The target is a DUF4411 domain-containing protein from Psychrobacter, and the sequence used here may cover just one domain of it.

Target sequence: MIRVCLDTNAIIDICYRYYPIEIFKTIWDSLLNSISAGLIKFVVSEDIRQEIYGRVALFDGYSPIVLDDFFKSFNIEVIRKTTYQTQLLSLQNQMIEELPFFQNMKVERRLKKVNGISNDLSNIAVAISKNACVLTSEQGFNKDISKELVGDIKIPDTCKYKSIICYTWLDLFNYLGINKI

The starting design, a 71-residue minibinder: HDEKKLKFLDKKFRKLMKKYRKLKKQKAKVKDPDDKKKLSKKLKKIAKKMKKVAVKLLKVRRNISYRRFFQ

The site joins two stretches of the target. One runs from Y16 to I27, with Y18 through F24 in a loop. The other, near the C-terminus, includes helical L170, D171, F173 and N174 and the loop from I178 to I181. The binder's first helix lies along the former stretch, and its second helix spans both. All structures here are modelled, so every effect on binding is a prediction rather than a measurement.

Each variant is built on the incumbent, the best design so far, and compared with it. Edits always refer to binder residues.

The edit L58Y is computed to be strongly unfavorable. In the second helix, the original leucine rests against the target's L170, F173 and I181, and its backbone hydrogen bonds to N174. With tyrosine, the binder cannot be placed reliably. A larger, rigid ring with a polar tip may fit poorly in this hydrophobic spot.

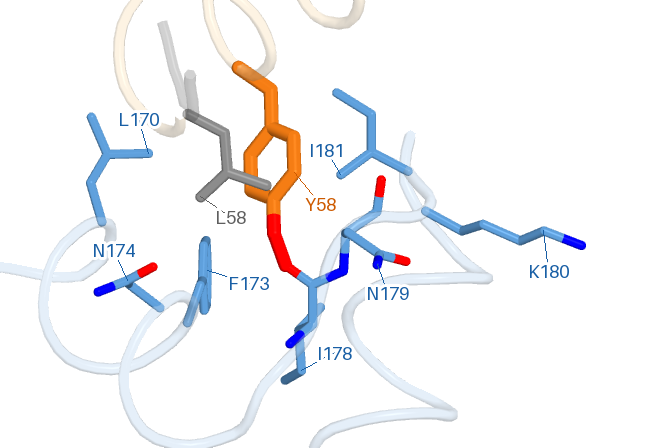
L58Y near target L170, F173, N174 and I181, with the old side chain gray, the new one orange and target residues blue. Each close-up shows one of several predicted models, with close polar atoms joined by dashes; the text counts only contacts that most of the models share.

With A47R, predicted affinity decreases. Alanine and arginine both touch the target's I23 from the second helix, so the added charge finds no partner. Elsewhere, binder R62 gains a hydrogen bond to target N174, but binder K51 leaves target I181 and binder R21 loses its bond to the backbone of target R17. The long side chain may nudge the helices out of position.

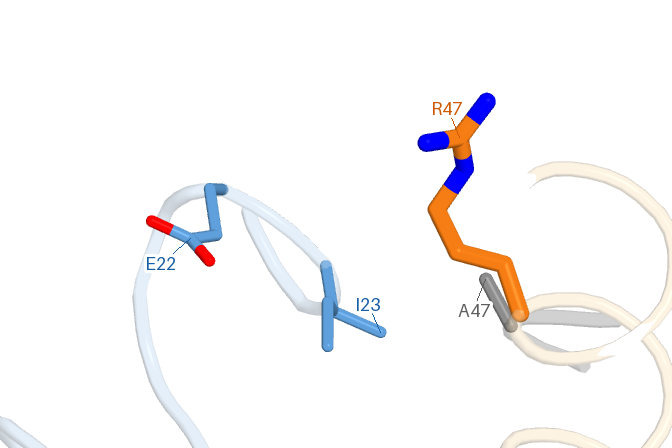
A47R beside target E22 and I23.

F13V and Y20F together, both in the first helix, make the modelled interface deteriorate. Binder F13 lies against the target's Y18 and F24, whereas the smaller valine only grazes Y18. At position 20, phenylalanine keeps contact with target I23 but lacks the hydroxyl that hydrogen bonds to E22. Either loss could account for the result.

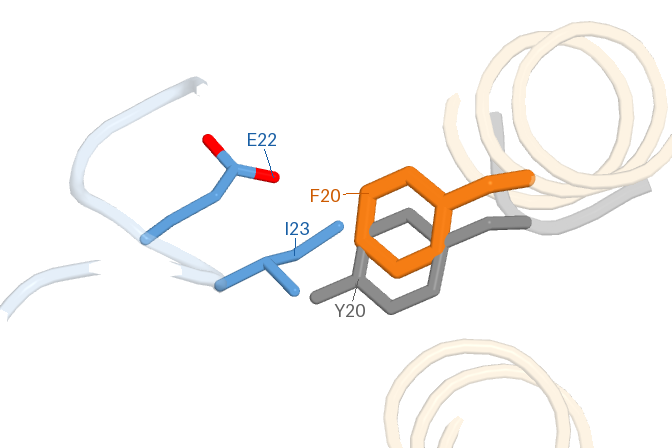
Y20F beside target E22 and I23.

Predicted affinity decreases sharply with R61M. This second-helix arginine lies against the target's L170 and forms a salt bridge with D171. Methionine offers similar reach without the charge, and no dependable binding arrangement emerges, which suggests that the charge pairing helps anchor this end of the binder.

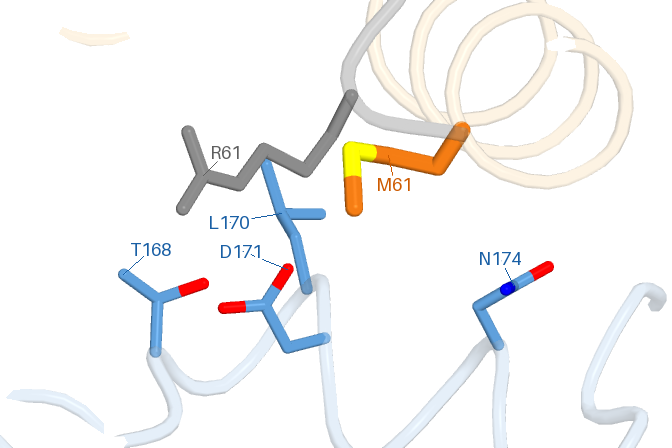
R61M near target T168, L170, D171 and N174.

R61L is computed to be unfavorable. Leucine retains the target's L170 and also touches N174, but cannot pair with D171. A new hydrogen bond from binder S65 to target N174 comes with the loss of others, including binder D10 to target Y18. The missing salt bridge is again a plausible cause, though the contacts do not explain why leucine fares less badly than methionine.

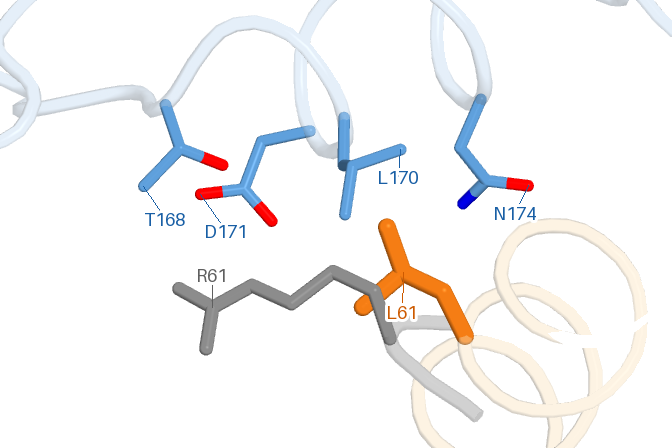
R61L near target T168, L170, D171 and N174.

The modelled interface deteriorates markedly under M17Q and M50F. Binder M17, in the first helix, spreads across the target's R17, Y18, P20 and I23, while glutamine reaches only R17 and Y18. In the second helix, phenylalanine at 50 meets target I23 and F24 just as methionine does. Binder Y20 also loses its hydrogen bond to target E22. A polar amide probably suits P20 and I23 poorly, but crowding by the new ring could contribute as well.

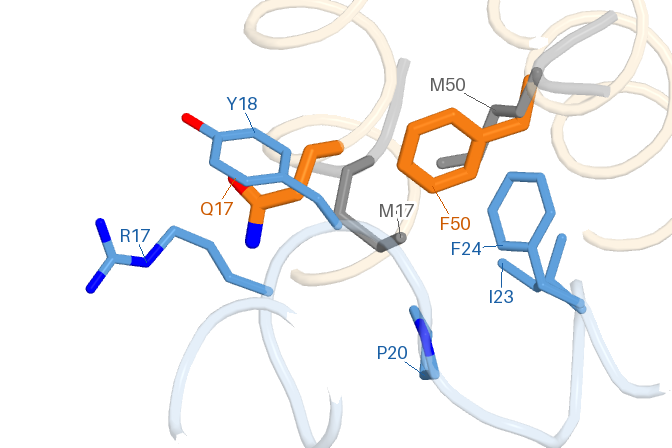
M17Q and M50F with target R17, Y18, P20, I23 and F24.

With D10R and R14K, predicted affinity increases. Both original first-helix residues hydrogen bond to the target's Y18, and both bonds disappear: K14 simply rests against the ring, and R10 makes only glancing contact with target Q139. Binder R62 gains a hydrogen bond to target N174. These contacts do not readily explain the gain, and neither edit can be credited alone. Both carry forward in the new incumbent.

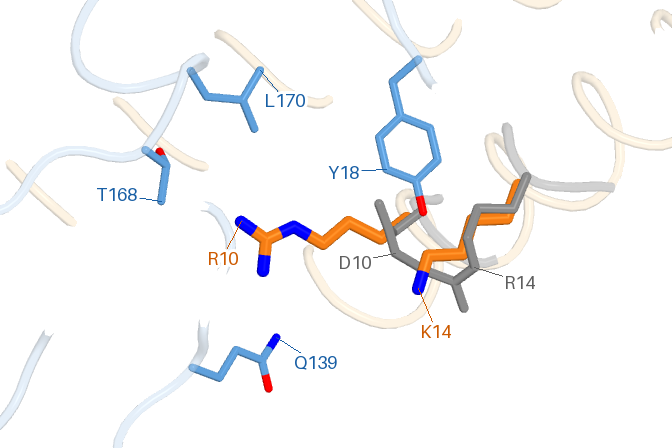
D10R and R14K with target Y18, Q139, T168 and L170.

The combination of F13Y and K51A is computed to be strongly unfavorable. In the incumbent, binder F13 sits among the target's aromatic Y18, Y19 and F24, and binder K51 lies along I23, F24 and I181, presumably using its hydrocarbon stem. The variant has no trustworthy placement on the target. Burying a hydroxyl at 13, removing the stem at 51, or both could be responsible.

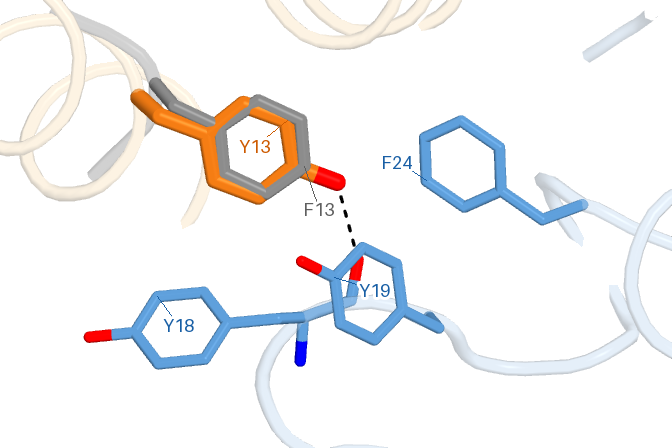
F13Y among target Y18, Y19 and F24.

K44A leaves predicted affinity essentially unchanged. Neither lysine nor alanine at this second-helix position makes a lasting contact with the target, which fits the neutral result. The incumbent keeps K44.

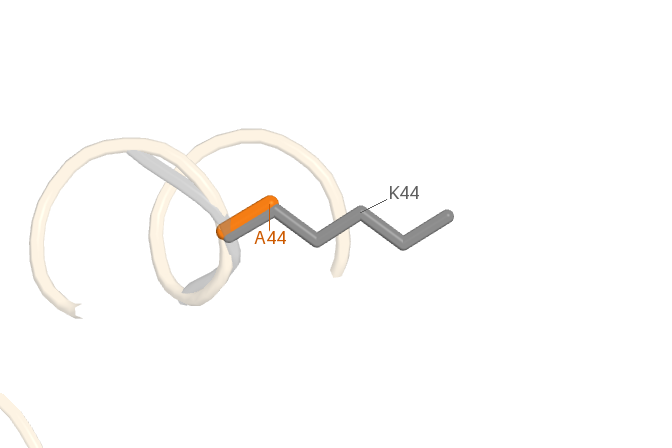
K44A, with no target residue close enough to be drawn.

When L58Y is made on the incumbent carrying R10 and K14, the modelled interface deteriorates severely. The leucine still contacts the target's L170, F173 and I181, and tyrosine again leaves the binder's placement uncertain. The first-helix edits are some way off and apparently do nothing to accommodate the ring.

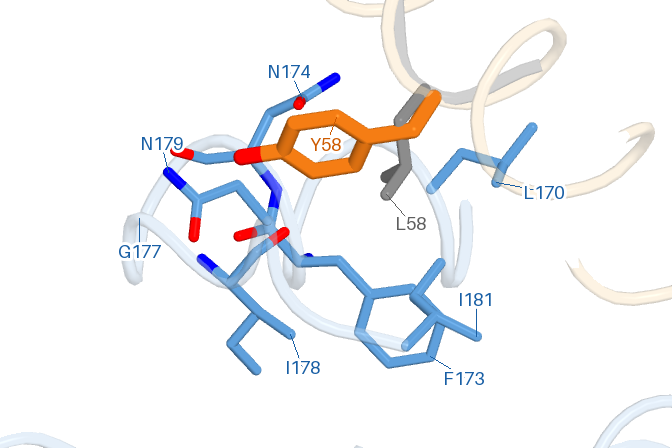
L58Y laid onto the earlier design's pose, near target L170, F173, N174 and I181.

Pairing K24M with L58Y decreases predicted affinity steeply. Methionine cannot form the salt bridge that binder K24, in the first helix, makes with the target's E22, and tyrosine replaces the leucine against L170, F173 and I181. No reliable complex emerges. Since L58Y alone already has that effect, the variant says little about K24M.

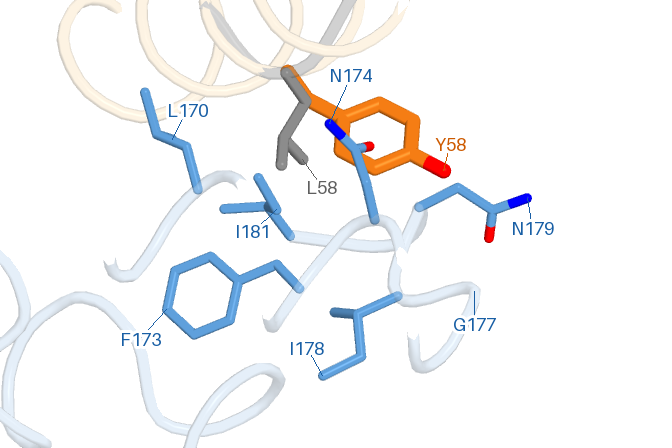
L58Y from the paired variant, laid onto the earlier design's pose, near target L170, F173, N174 and I181.

A54W is computed to be favorable. The small second-helix alanine touches only the target's F24 and I181. Tryptophan keeps these and extends to Y19, I27, F173, I178 and N179, linking both stretches of the site. Its broad indole ring appears to fill a largely hydrophobic pocket that alanine leaves open. The neighbors adjust: binder M50 gives up target F24, and binder L58 trades target I181 for N179. W54 joins R10 and K14 in the new incumbent.

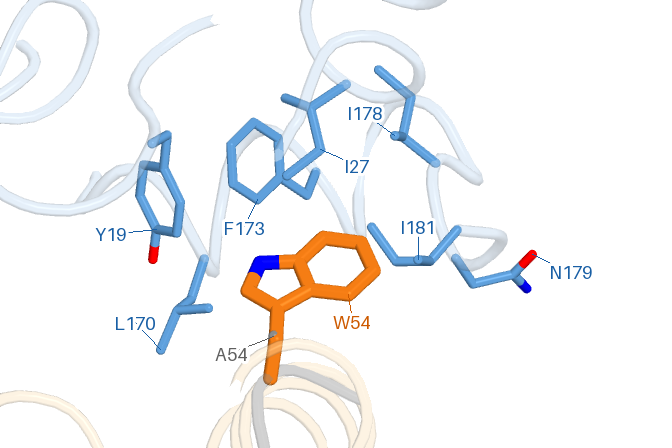
A54W among target Y19, I27, L170, F173, I178, N179 and I181.

On this incumbent, L58Y with R61Q makes the modelled interface deteriorate greatly. Tyrosine keeps the target's F173 and N179 but leaves L170 for N174 and I178, while binder W54 loses I178 and picks up L170. The two large rings may be competing for room. Glutamine at 61 still reaches target L170 and D171, but a neutral hydrogen bond replaces the salt bridge.

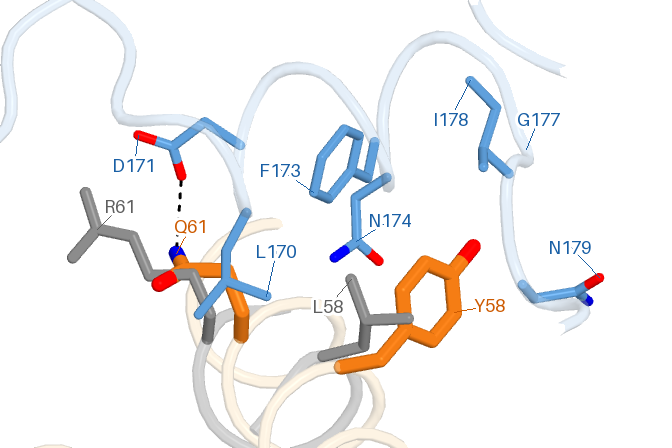
L58Y and R61Q with target L170, D171, F173, N174, I178 and N179.

M17L together with L58Y is computed to be highly unfavorable. Binder M17 covers the target's Y18, P20 and I23, but the shorter, branched leucine reaches only Y18. Tyrosine at 58 again moves off target L170 and onto I178, which binder W54 relinquishes. As with glutamine at 17, contact with target P20 and I23 is lost, hinting that methionine's reach matters along with its nonpolar character.

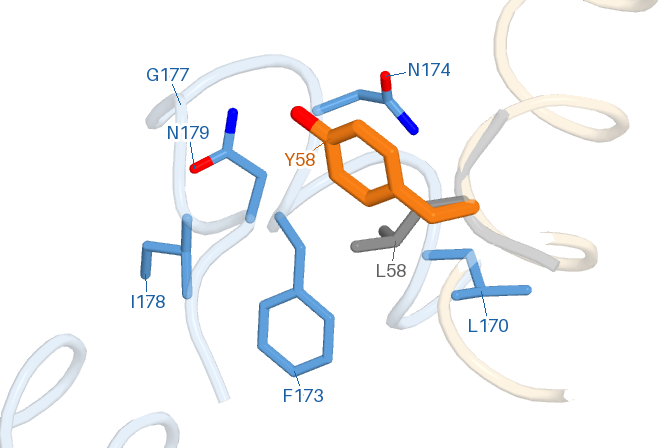
L58Y near target L170, F173, N174, I178 and N179.

With L58Y alone on the W54 incumbent, predicted affinity decreases. Tyrosine again exchanges the target's L170 for N174 and I178. Farther away, binder R21 loses its hold on the backbone of target Y16 and the side chain of R17, and binder M50 slips off target I23. W54 seems to keep the binder in place, yet the ring at 58 still appears to disturb the fit. The decline is milder than when R61Q or M17L accompanies it, suggesting that each of those edits adds a cost in this background.

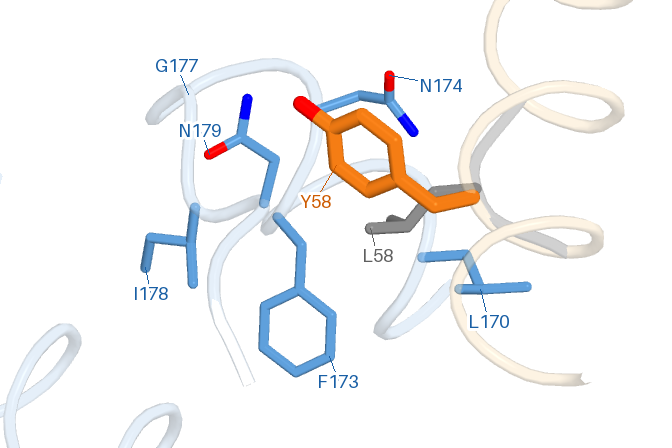
L58Y as a single edit, near target L170, F173, N174, I178 and N179.

The best design overall carries D10R, R14K and A54W. Its modelled interface is confidently placed, and its predicted affinity is far higher than that of the start.

Final sequence: HDEKKLKFLRKKFKKLMKKYRKLKKQKAKVKDPDDKKKLSKKLKKIAKKMKKVWVKLLKVRRNISYRRFFQ

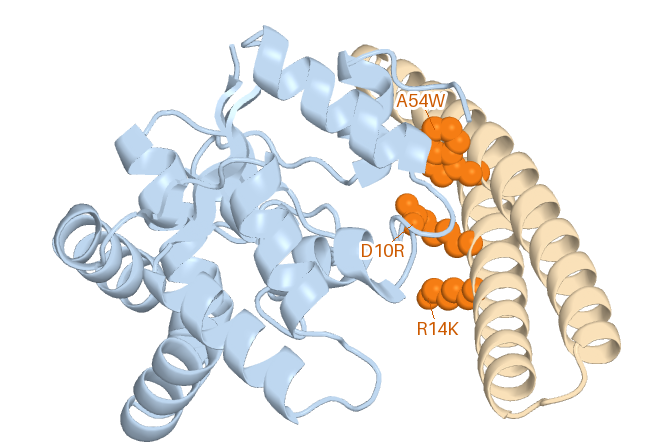
The final complex, with the target pale blue, the binder pale orange and side chains that differ from the start as orange spheres.

The predictions favor a binder with a hydrophobic center and polar contacts at its edges. Position 54 suits a large aromatic, with tryptophan filling the space among the target's Y19, F24, I27, F173, I178 and I181. Position 58 suits leucine against target L170 and F173, and position 61 a positively charged arginine that pairs with D171. Evidence from combined edits also supports keeping binder F13 against the target's aromatics, M17 across P20 and I23, and K51 along I23, F24 and I181. R10 and K14 are favored as a pair. At the edges, the best design retains binder R21 against the target's Y16 and R17 backbone, K24 with target E22, and R62 with target N174, though none is tested alone.

The models argue against tyrosine at 58 in every background tried, uncharged replacements at 61, arginine at 47 and, less certainly, glutamine or leucine at 17. Added bulk is favored where the target appears to have room for it, as at 54, while position 44, away from the interface, accepts lysine or alanine about equally.